# Side-chain changes in a nanobody against a Flavobacteriaceae repressor

The target is the C-terminal region of a transcriptional repressor from Flavobacteriaceae. The site in question is mostly helical, with a few loops, and mixes hydrophobic, polar and charged side chains.

Target sequence: MVYPLYNDGNVYTILENTFLNSLKSFSLYEKKHGCPTNNLINEIGDHEKVYQRALKNIIEEWKTALIDLLERGKAENSIKKDISSTAVAVYLISSFEGIRGIRKLYDDDIVINDYLNGLSIYLKQLKH

Starting nanobody: EVQLVESGGGLVQAGGSLRLSCVASGIDISSNAMAWYRQPPGNERDWVATIFRKEIYYADSVKGRFTVSRDNAKNTLYLQMNSLEPEDTATYYCWDYMPDIWGQGTLVTVSS

Modelled complex:
Amino acid sequence: MVYPLYNDGNVYTILENTFLNSLKSFSLYEKKHGCPTNNLINEIGDHEKVYQRALKNIIEEWKTALIDLLERGKAENSIKKDISSTAVAVYLISSFEGIRGIRKLYDDDIVINDYLNGLSIYLKQLKH
Amino acid sequence: EVQLVESGGGLVQAGGSLRLSCVASGIDISSNAMAWYRQPPGNERDWVATIFRKEIYYADSVKGRFTVSRDNAKNTLYLQMNSLEPEDTATYYCWDYMPDIWGQGTLVTVSS
């Protein structure tokens, strides 16, 4: 999950490719029957505490990797310095988890492509 | 194409053991958050265990009986199941959190 975020190179390219590659790998079964992960994240409430801790640790490492990547972008003068890297990281994670659920309502990739276009627009707003 | 393929299921008597394999292709799983889930006949898919980096988490119902491991050289995730009970009968699925893919499943049947 987080390993591609540590690669050298353009911050925007890394972000877009990470999200794109994650959304393209999807089995027919999951499109038809839904993704158990999305259900569990949206229903975190009274689920088993060990499971909740595992999910929290996954999300926290993803958040940390995104913050570090965004802070590198600020240091390289490619990202605006006066934005909250934490807020942006949470927004990116939340939008990704959201589209993983929404895409299950559709048989084609139109909504995924609309999401990726929206992501590109959002990331451009971060440019220094 | 990214794929996860589970194998190693079968019929086993209660108290027995099985080792399931999940072979990944098209993706390097060495650092990924991966999990095992199971779907008992006629029921919802239940979480079994998660591996993330060096940390491994187990559902209470399998803790102490099941062990997850990962062989990076073979790009394979394992589930060692010991002290099997009839309640462990299910189709077992391997899952990779990102890129969010599932295998086809392997059936485990535990007879009394």
């Amino acid at each position: 999950m987080v390993y591609p975020l540590y690669n050298d190179g353009n911050v925007y390219t890394i972000l877009e490719n990470t999200f794109l590659n994650s959304l393209k790998s999807f089995s027919l079964y999951e499109k038809k029957h839904g993704c158990p992960t999305n259900n569990l994240i949206n229903e975190i409430g009274d689920h088993e505490k060990v499971y909740q801790r595992a999910l929290k640790n996954i999300i926290e490492e993803w958040k940390t990797a995104l913050i570090d990547l965004l802070e590198r972008g600020k240091a390289e003068n490619s990202i605006k310095k006066d934005i909250s890297s934490t807020a942006v990281a949470v927004y990116l994670i939340s939008s990704f988890e959201g589209i993983r659920g929404i895409r299950k309502l559709y048989d084609d990739d139109i909504v995924i492509n609309d999401y990726l276009n929206g992501l590109s627009i959002y990331l451009k707003q971060l440019k220094h | 194409e990214v794929q996860l393929v589970e194998s190693g299921g079968g019929l086993v008597q209660a108290g027995g053991s099985l080792r399931l394999s999940c072979v990944a292709s098209g993706i390097d799983i060495s650092s990924n958050a991966m999990a095992w889930y199971r779907q008992p006949p006629g029921n919802e898919r239940d979480w079994v265990a998660t591996i993330f980096r060096k940390e491994i988490y187990y559902a209470d119902s399998v803790k102490g009986r099941f062990t997850v491991s990962r062989d990076n050289a073979k790009n394979t995730l394992y589930l060692q199941m010991n002290s099997l009970e009839p309640e462990d009968t299910a189709t077992y699925y391997c899952w990779d959190y990102m890129p969010d893919i599932w295998g086809q499943g392997t059936l485990v049947t535990v007879s009394s």

Every structure and every effect on binding here is computed, not measured. Numbering runs sequentially along each chain, with no antibody scheme. Changes are always in the nanobody, and each design is compared with the working design, the best one so far.

## Design 1: Asn32Trp, Ala33Gln, Arg53Glu, Tyr97Trp

These changes span all three CDR loops. The starting nanobody cannot be placed reliably on the target, so the old residues have no assignable partners. This form is predicted to perform worse than the working design. Its placement is also uncertain, leaving the cause open.

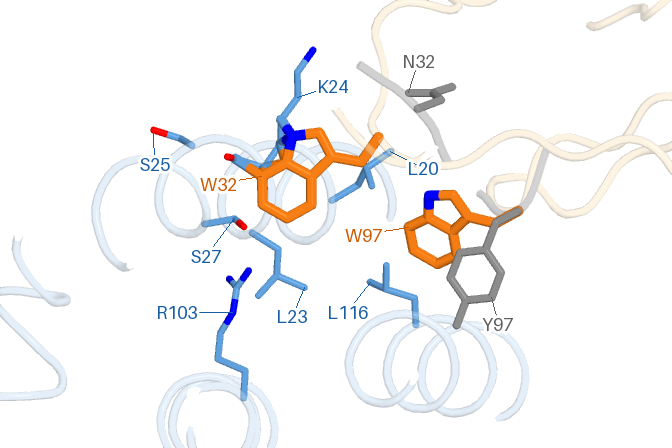
Tyr97Trp and Asn32Trp near target Leu20, Leu23 and Arg103, with the old binder laid onto the new pose, old side chains gray, new ones orange and target residues blue. Each close-up shows one of several predicted models, with close polar atoms joined by dashes; the text counts only contacts that most of the models share.

## Design 2: Thr50Leu, Tyr97Gly, Ile101Leu

Thr50 in CDR2 becomes hydrophobic, while CDR3 loses a ring and swaps an isoleucine for its isomer. Predicted binding is weaker. Neither version has a dependable pose to explain why.

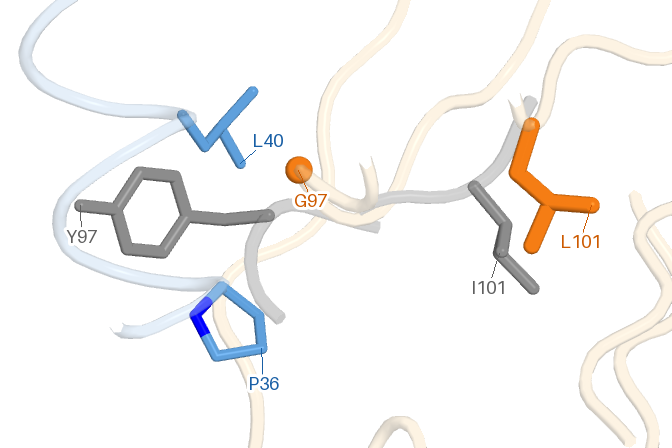
Tyr97Gly and Ile101Leu with target Pro36 and Leu40, the old binder laid onto the new pose.

## Design 3: Tyr58Arg, Tyr97Asp

Tyrosines in CDR2 and CDR3, with no established partners, become charged. Modelled engagement is reduced, and the pose remains unsettled. Every design so far replaces Tyr97, though always alongside other changes.

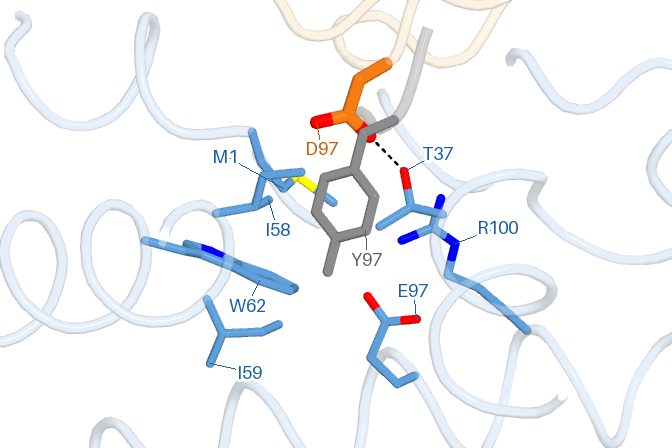
Tyr97Asp with target Ile58, Trp62, Glu97 and Arg100.

## Design 4: Tyr57Phe, Pro99Ile

CDR2 loses a hydroxyl and CDR3 a backbone-constraining proline. This form is expected to perform on a par with the working design. There are still no trustworthy contacts to interpret.

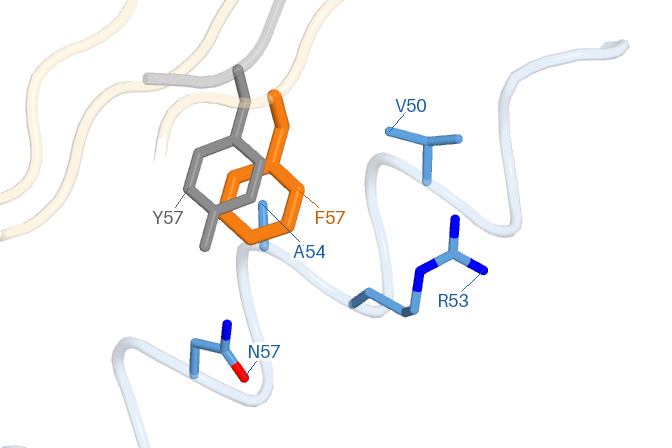
Tyr57Phe with target Val50, Arg53, Ala54 and Asn57.

## Design 5: Glu55Lys, Met98Phe

A CDR2 charge is reversed and a flexible CDR3 side chain becomes aromatic. Computed binding is about the same, with the nanobody's position still unresolved.

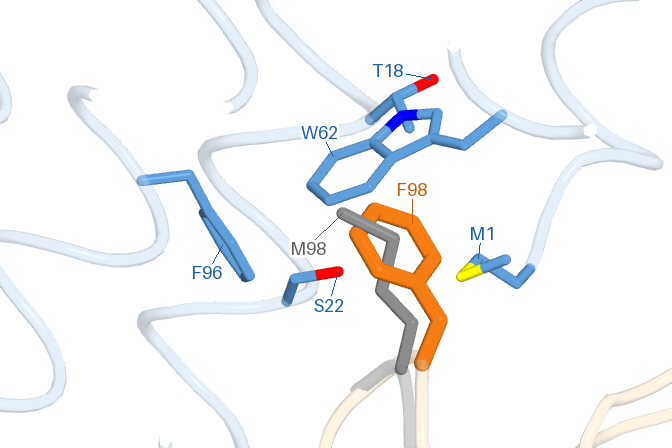
Met98Phe with target Met1, Ser22, Trp62 and Phe96.

## Design 6: Ser30Glu

A small CDR1 residue with no assigned partner becomes acidic. Predicted engagement is comparable and the pose stays uncertain, so the starting sequence remains the working design.

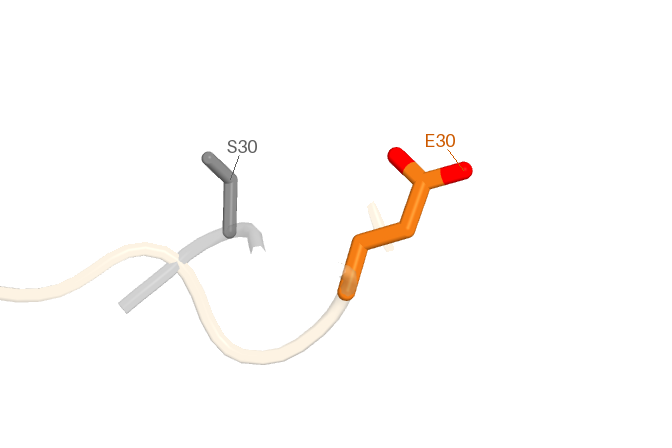
Ser30Glu, with no target residue close enough to draw.

## Design 7: Ser31Asn, Arg53Lys

These are conservative changes in CDR1 and CDR2, neither at a position with a known partner. Against the target, this form is predicted to perform better, and both changes carry forward.

A credible pose now appears. Lys53 forms a salt bridge with target Glu61, while Asn31 makes no consistent contact. The charge pair may help, but arginine is positive too, and the two changes are not tested separately.

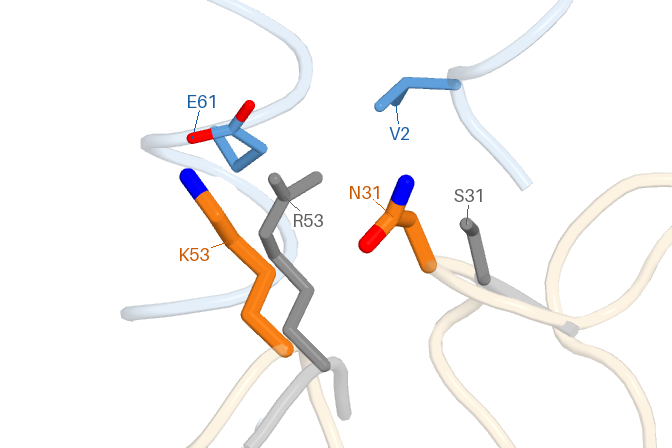
Arg53Lys and Ser31Asn with target Val2 and Glu61.

## Design 8: Tyr97Leu

In the working design, CDR3's Tyr97 lies against target Met1, Leu40, Ile58 and Trp62 and hydrogen bonds to target Glu97. With leucine, predicted binding is weaker and the pose becomes unreliable. Hydrophobicity alone seems insufficient: leucine lacks tyrosine's reach, flat ring and hydroxyl.

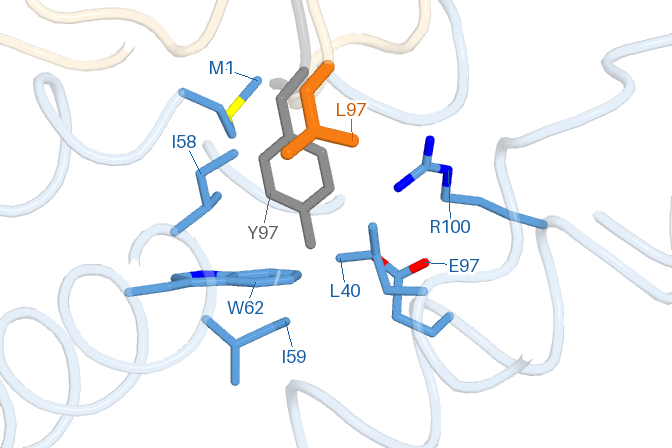
Tyr97Leu with target Leu40, Ile58, Trp62 and Glu97.

## Design 9: Asn32Leu, Tyr97Glu

Asn32 in CDR1 hydrogen bonds to the backbone of target Met1, and Tyr97 has the contacts just described. Modelled engagement falls sharply, and no convincing pose survives. Leucine's side chain cannot hydrogen bond, and glutamate would bring negative charge to a hydrophobic patch beside target Glu97. Either could be responsible.

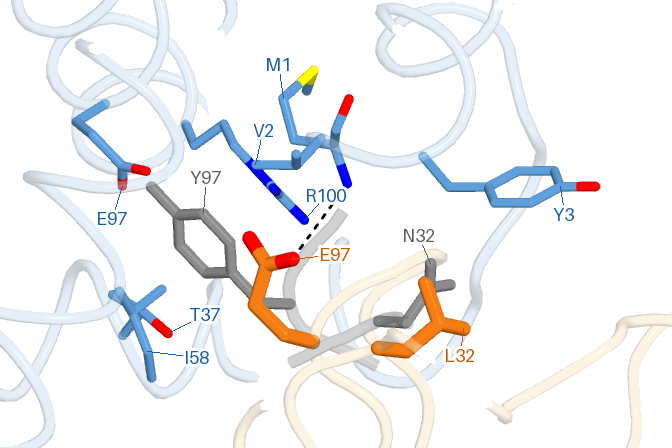
Tyr97Glu and Asn32Leu with target Met1, Ile58, Glu97 and Arg100.

## Design 10: Met98Phe

Met98 rests against target Met1, Thr18, Ser22 and Trp62. The phenylalanine form is predicted to perform on a par with the working design. It keeps target Met1 and Ser22 and trades the others for Phe96, apparently an even exchange.

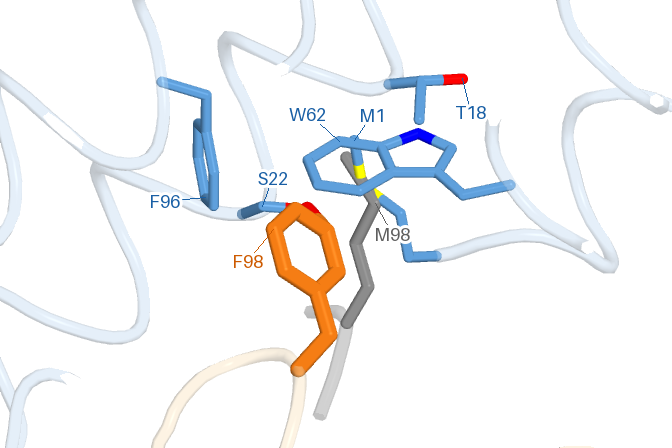
Met98Phe with target Met1, Thr18, Ser22, Trp62 and Phe96.

## Design 11: Asp28Ile

Asp28 in CDR1 has no lasting contact with the target. Computed binding with isoleucine is about the same. It finds no partner either, which probably explains the indifference despite some reshuffled contacts elsewhere.

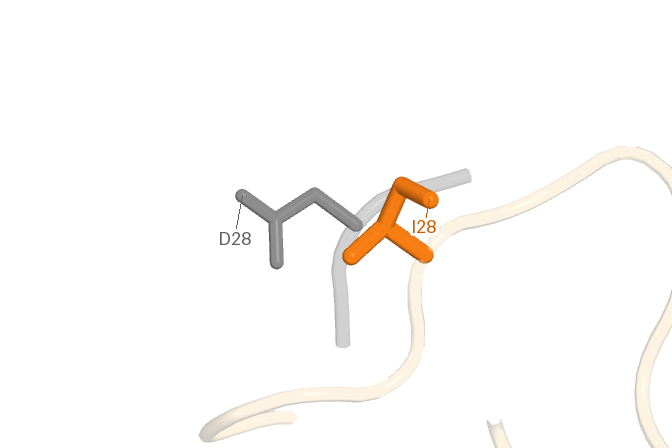
Asp28Ile, with no target residue within drawing distance.

## Design 12: Phe52Thr

Phe52 in CDR2 leans on target Asn57, Ile58 and Glu61. With threonine, predicted engagement is greatly improved, and this becomes the working design.

Thr52 still touches target Ile58 and now hydrogen bonds to Asn57 and Glu61. Nanobody Lys53 exchanges its salt bridge for a backbone hydrogen bond to Glu61, and nanobody Thr50 reaches Ile58. A small hydroxyl-bearing residue likely suits this polar stretch of helix better than a bulky ring, satisfying its side chains and letting the loop settle against it.

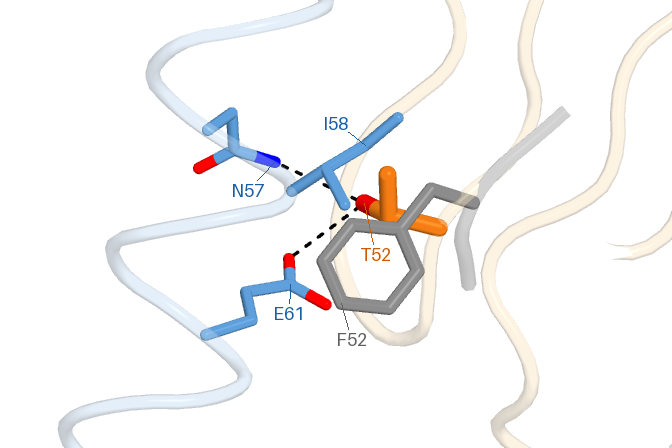
Phe52Thr with target Asn57, Ile58 and Glu61.

## Design 13: Gly26Leu, Asp28Leu, Tyr57Gln, Ile101Phe

Gly26 and Asp28 now make backbone hydrogen bonds with target Met1, and Asp28 also touches Val2. Tyr57 covers target Val50, Arg53, Ala54 and Asn57, while Ile101 meets target Tyr29. This form is predicted to perform far worse, and its placement is doubtful. Losing Tyr57's broad face or Gly26's flexibility could be costly, but neither is isolated.

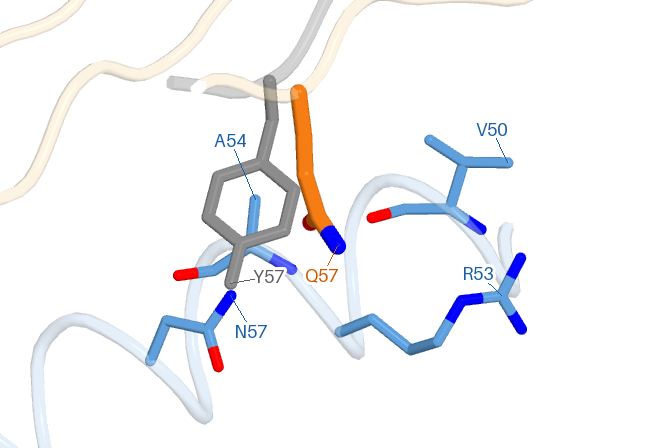
Tyr57Gln with target Val50, Arg53, Ala54 and Asn57.

## Design 14: Ser30Glu, Met98Phe

Ser30 grazes target Tyr3, and Met98 contacts target Ser22, Trp62 and Phe96. Expected binding is on a par with the working design.

Phe98 reaches target Thr18, Phe19, Leu23, Trp62 and Phe96. Glu30 has no stable target partner and sits near the nanobody's own Asp100, while nanobody Glu1 loses its salt bridge to target Lys32. These costs may offset the extra packing.

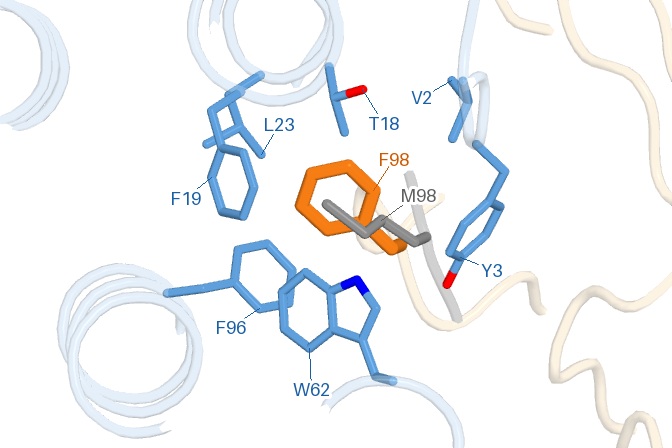
Met98Phe with target Thr18, Phe19, Leu23, Trp62 and Phe96.

## Design 15: Ser30Glu, Thr50Ile, Met98Phe, Ile101Trp

The previous pair returns with changes at Thr50, which touches target Ala54 and Ile58, and Ile101, which touches target Tyr29. Modelled engagement improves, and all four carry forward.

Ile50 adds target Tyr51, Trp101 adds target Ser25, and the other two sit much as in design 14. Since that pair alone makes no clear difference, the gain probably involves Ile50, Trp101 or both, each offering more nonpolar surface beside a target tyrosine.

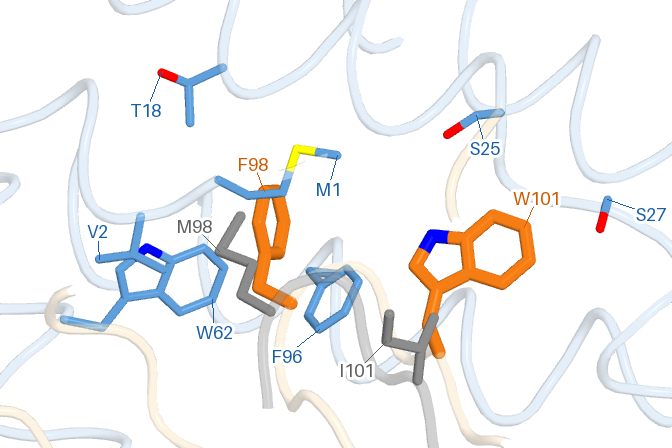
Met98Phe and Ile101Trp with target Thr18, Ser25, Trp62 and Phe96.

## Design 16: Asn32Met, Glu55Thr, Phe98Met, Trp101Ser

Asn32 brushes target Val2 and Tyr3, and Glu55 skims target Asn57 and Glu61. Phe98 occupies the patch around target Trp62 and Phe96, and Trp101 lies against target Ser25 and Tyr29. This form is predicted to perform worse.

The pose shifts. Met32 meets target Tyr3 and Thr55 stays marginal, but Met98 touches only target Met1 and Ser101 loses contact. Nanobody Tyr97 also loses its hydrogen bond. Stripping aromatic bulk from CDR3 is a plausible cause, though not an isolated one.

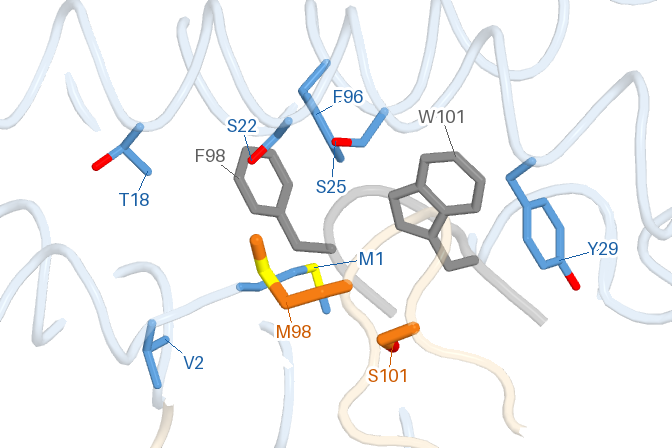
Phe98Met and Trp101Ser with target Met1, Ser25, Tyr29 and Phe96.

## Design 17: Ile50Leu, Tyr97Ser

Ile50 contacts target Tyr51, Ala54 and Ile58. Tyr97 spans target Leu40, Ile58, Trp62 and Phe96 and hydrogen bonds to Glu97. Predicted binding is much weaker.

Leu50 loses target Tyr51, and Ser97 keeps none of the ring's packing, only hydrogen bonding to target Met1's backbone. Given design 8, the missing tyrosine is the likelier cause, although leucine may contribute.

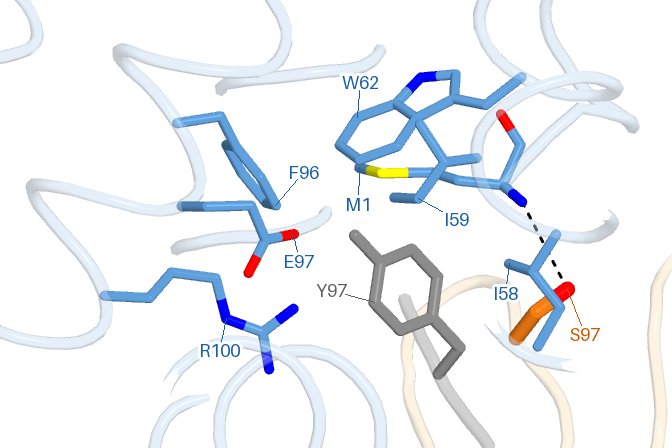
Tyr97Ser with target Met1, Ile58, Trp62, Phe96 and Glu97.

## Design 18: Asn31Tyr

Asn31 makes only glancing contact with target Tyr3 and Tyr6. With tyrosine, computed engagement is reduced. The new ring packs against both, but nanobody Tyr97 loses target Leu40 and Phe96, and nanobody Arg45 loses target Pro36. Bulk at this edge may disturb more valuable contacts elsewhere.

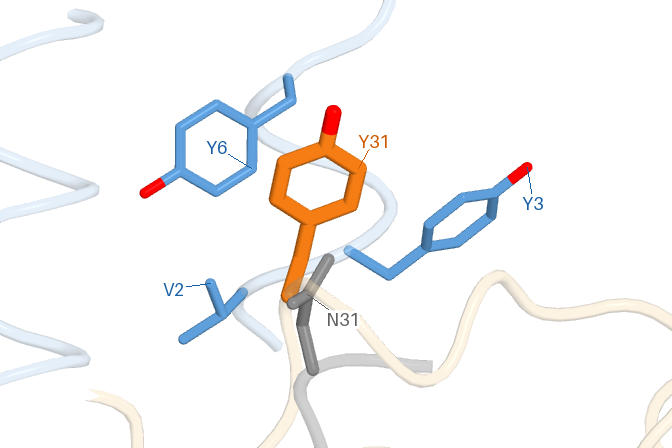
Asn31Tyr with target Val2, Tyr3 and Tyr6.

## Design 19: Asp28Ile, Glu55Lys, Trp95Leu

Asp28 lightly touches target Met1, Glu55 skims target Asn57 and Glu61, and Trp95 in CDR3 rests on target Pro36 and Ile58. This form is predicted to perform better, and all three changes are kept.

The pose shifts: Ile28 meets target Tyr3, Leu95 meets target Leu40, and Lys55 remains peripheral. Nanobody Asn32 gains hydrogen bonds to the target's N-terminal backbone and Glu1 regains its salt bridge, although Tyr97 leaves target Trp62 and Phe96. The smaller Leu95 may allow this reseating, and Lys55 removes a like charge near target Glu61, but credit belongs to the set.

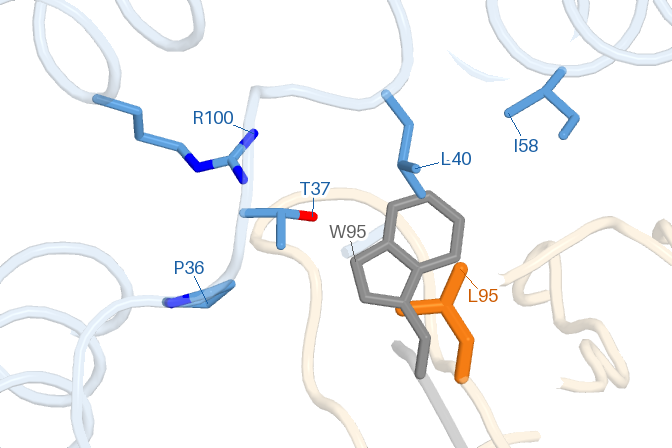
Trp95Leu with target Pro36, Leu40, Ile58 and Arg100.

## The resulting nanobody

Design 19 is the best overall, with a confidently modelled interface and far better predicted binding than the start. It carries Asp28Ile, Ser30Glu, Ser31Asn, Thr50Ile, Phe52Thr, Arg53Lys, Glu55Lys, Trp95Leu, Met98Phe and Ile101Trp.

Final sequence: EVQLVESGGGLVQAGGSLRLSCVASGIIIENNAMAWYRQPPGNERDWVAIITKKKIYYADSVKGRFTVSRDNAKNTLYLQMNSLEPEDTATYYCLDYFPDWWGQGTLVTVSS

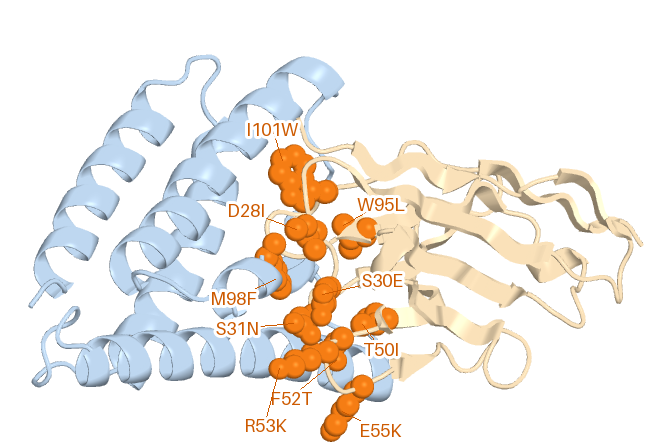
The whole final complex, with the target pale blue, the binder pale orange and side chains that differ from the start as orange spheres.

## What this target wants from a binder

The predictions favor an aromatic CDR3 over the target's hydrophobic surface. Tyr97 finishes against target Leu40, Leu55 and Ile58, and every design replacing it fares worse. Phe98 covers target Ile58, Ile59 and Trp62, though methionine does about as well in earlier comparisons. Pro99 meets target Phe26 and Phe96, Trp101 meets Ser25, Phe26 and Tyr29, and Asp100 pairs with target Arg100.

In CDR2, they favor a small hydrogen-bonding side chain at 52, facing target Asn57 and Glu61, the clearest single gain. Hydrophobic Ile50 and aromatic Tyr57 cover the same helix around target Ala54, with framework Tyr37 and Trp47 reaching target Tyr51.

In CDR1, the favored arrangement keeps Asn31 modest in size and Asn32 hydrogen bonded to the target's N-terminal backbone. The models argue against replacing Tyr97, placing a bulky ring at 31 or 52, or shrinking 98 and 101 together, and against trading central contacts for extra packing at the rim.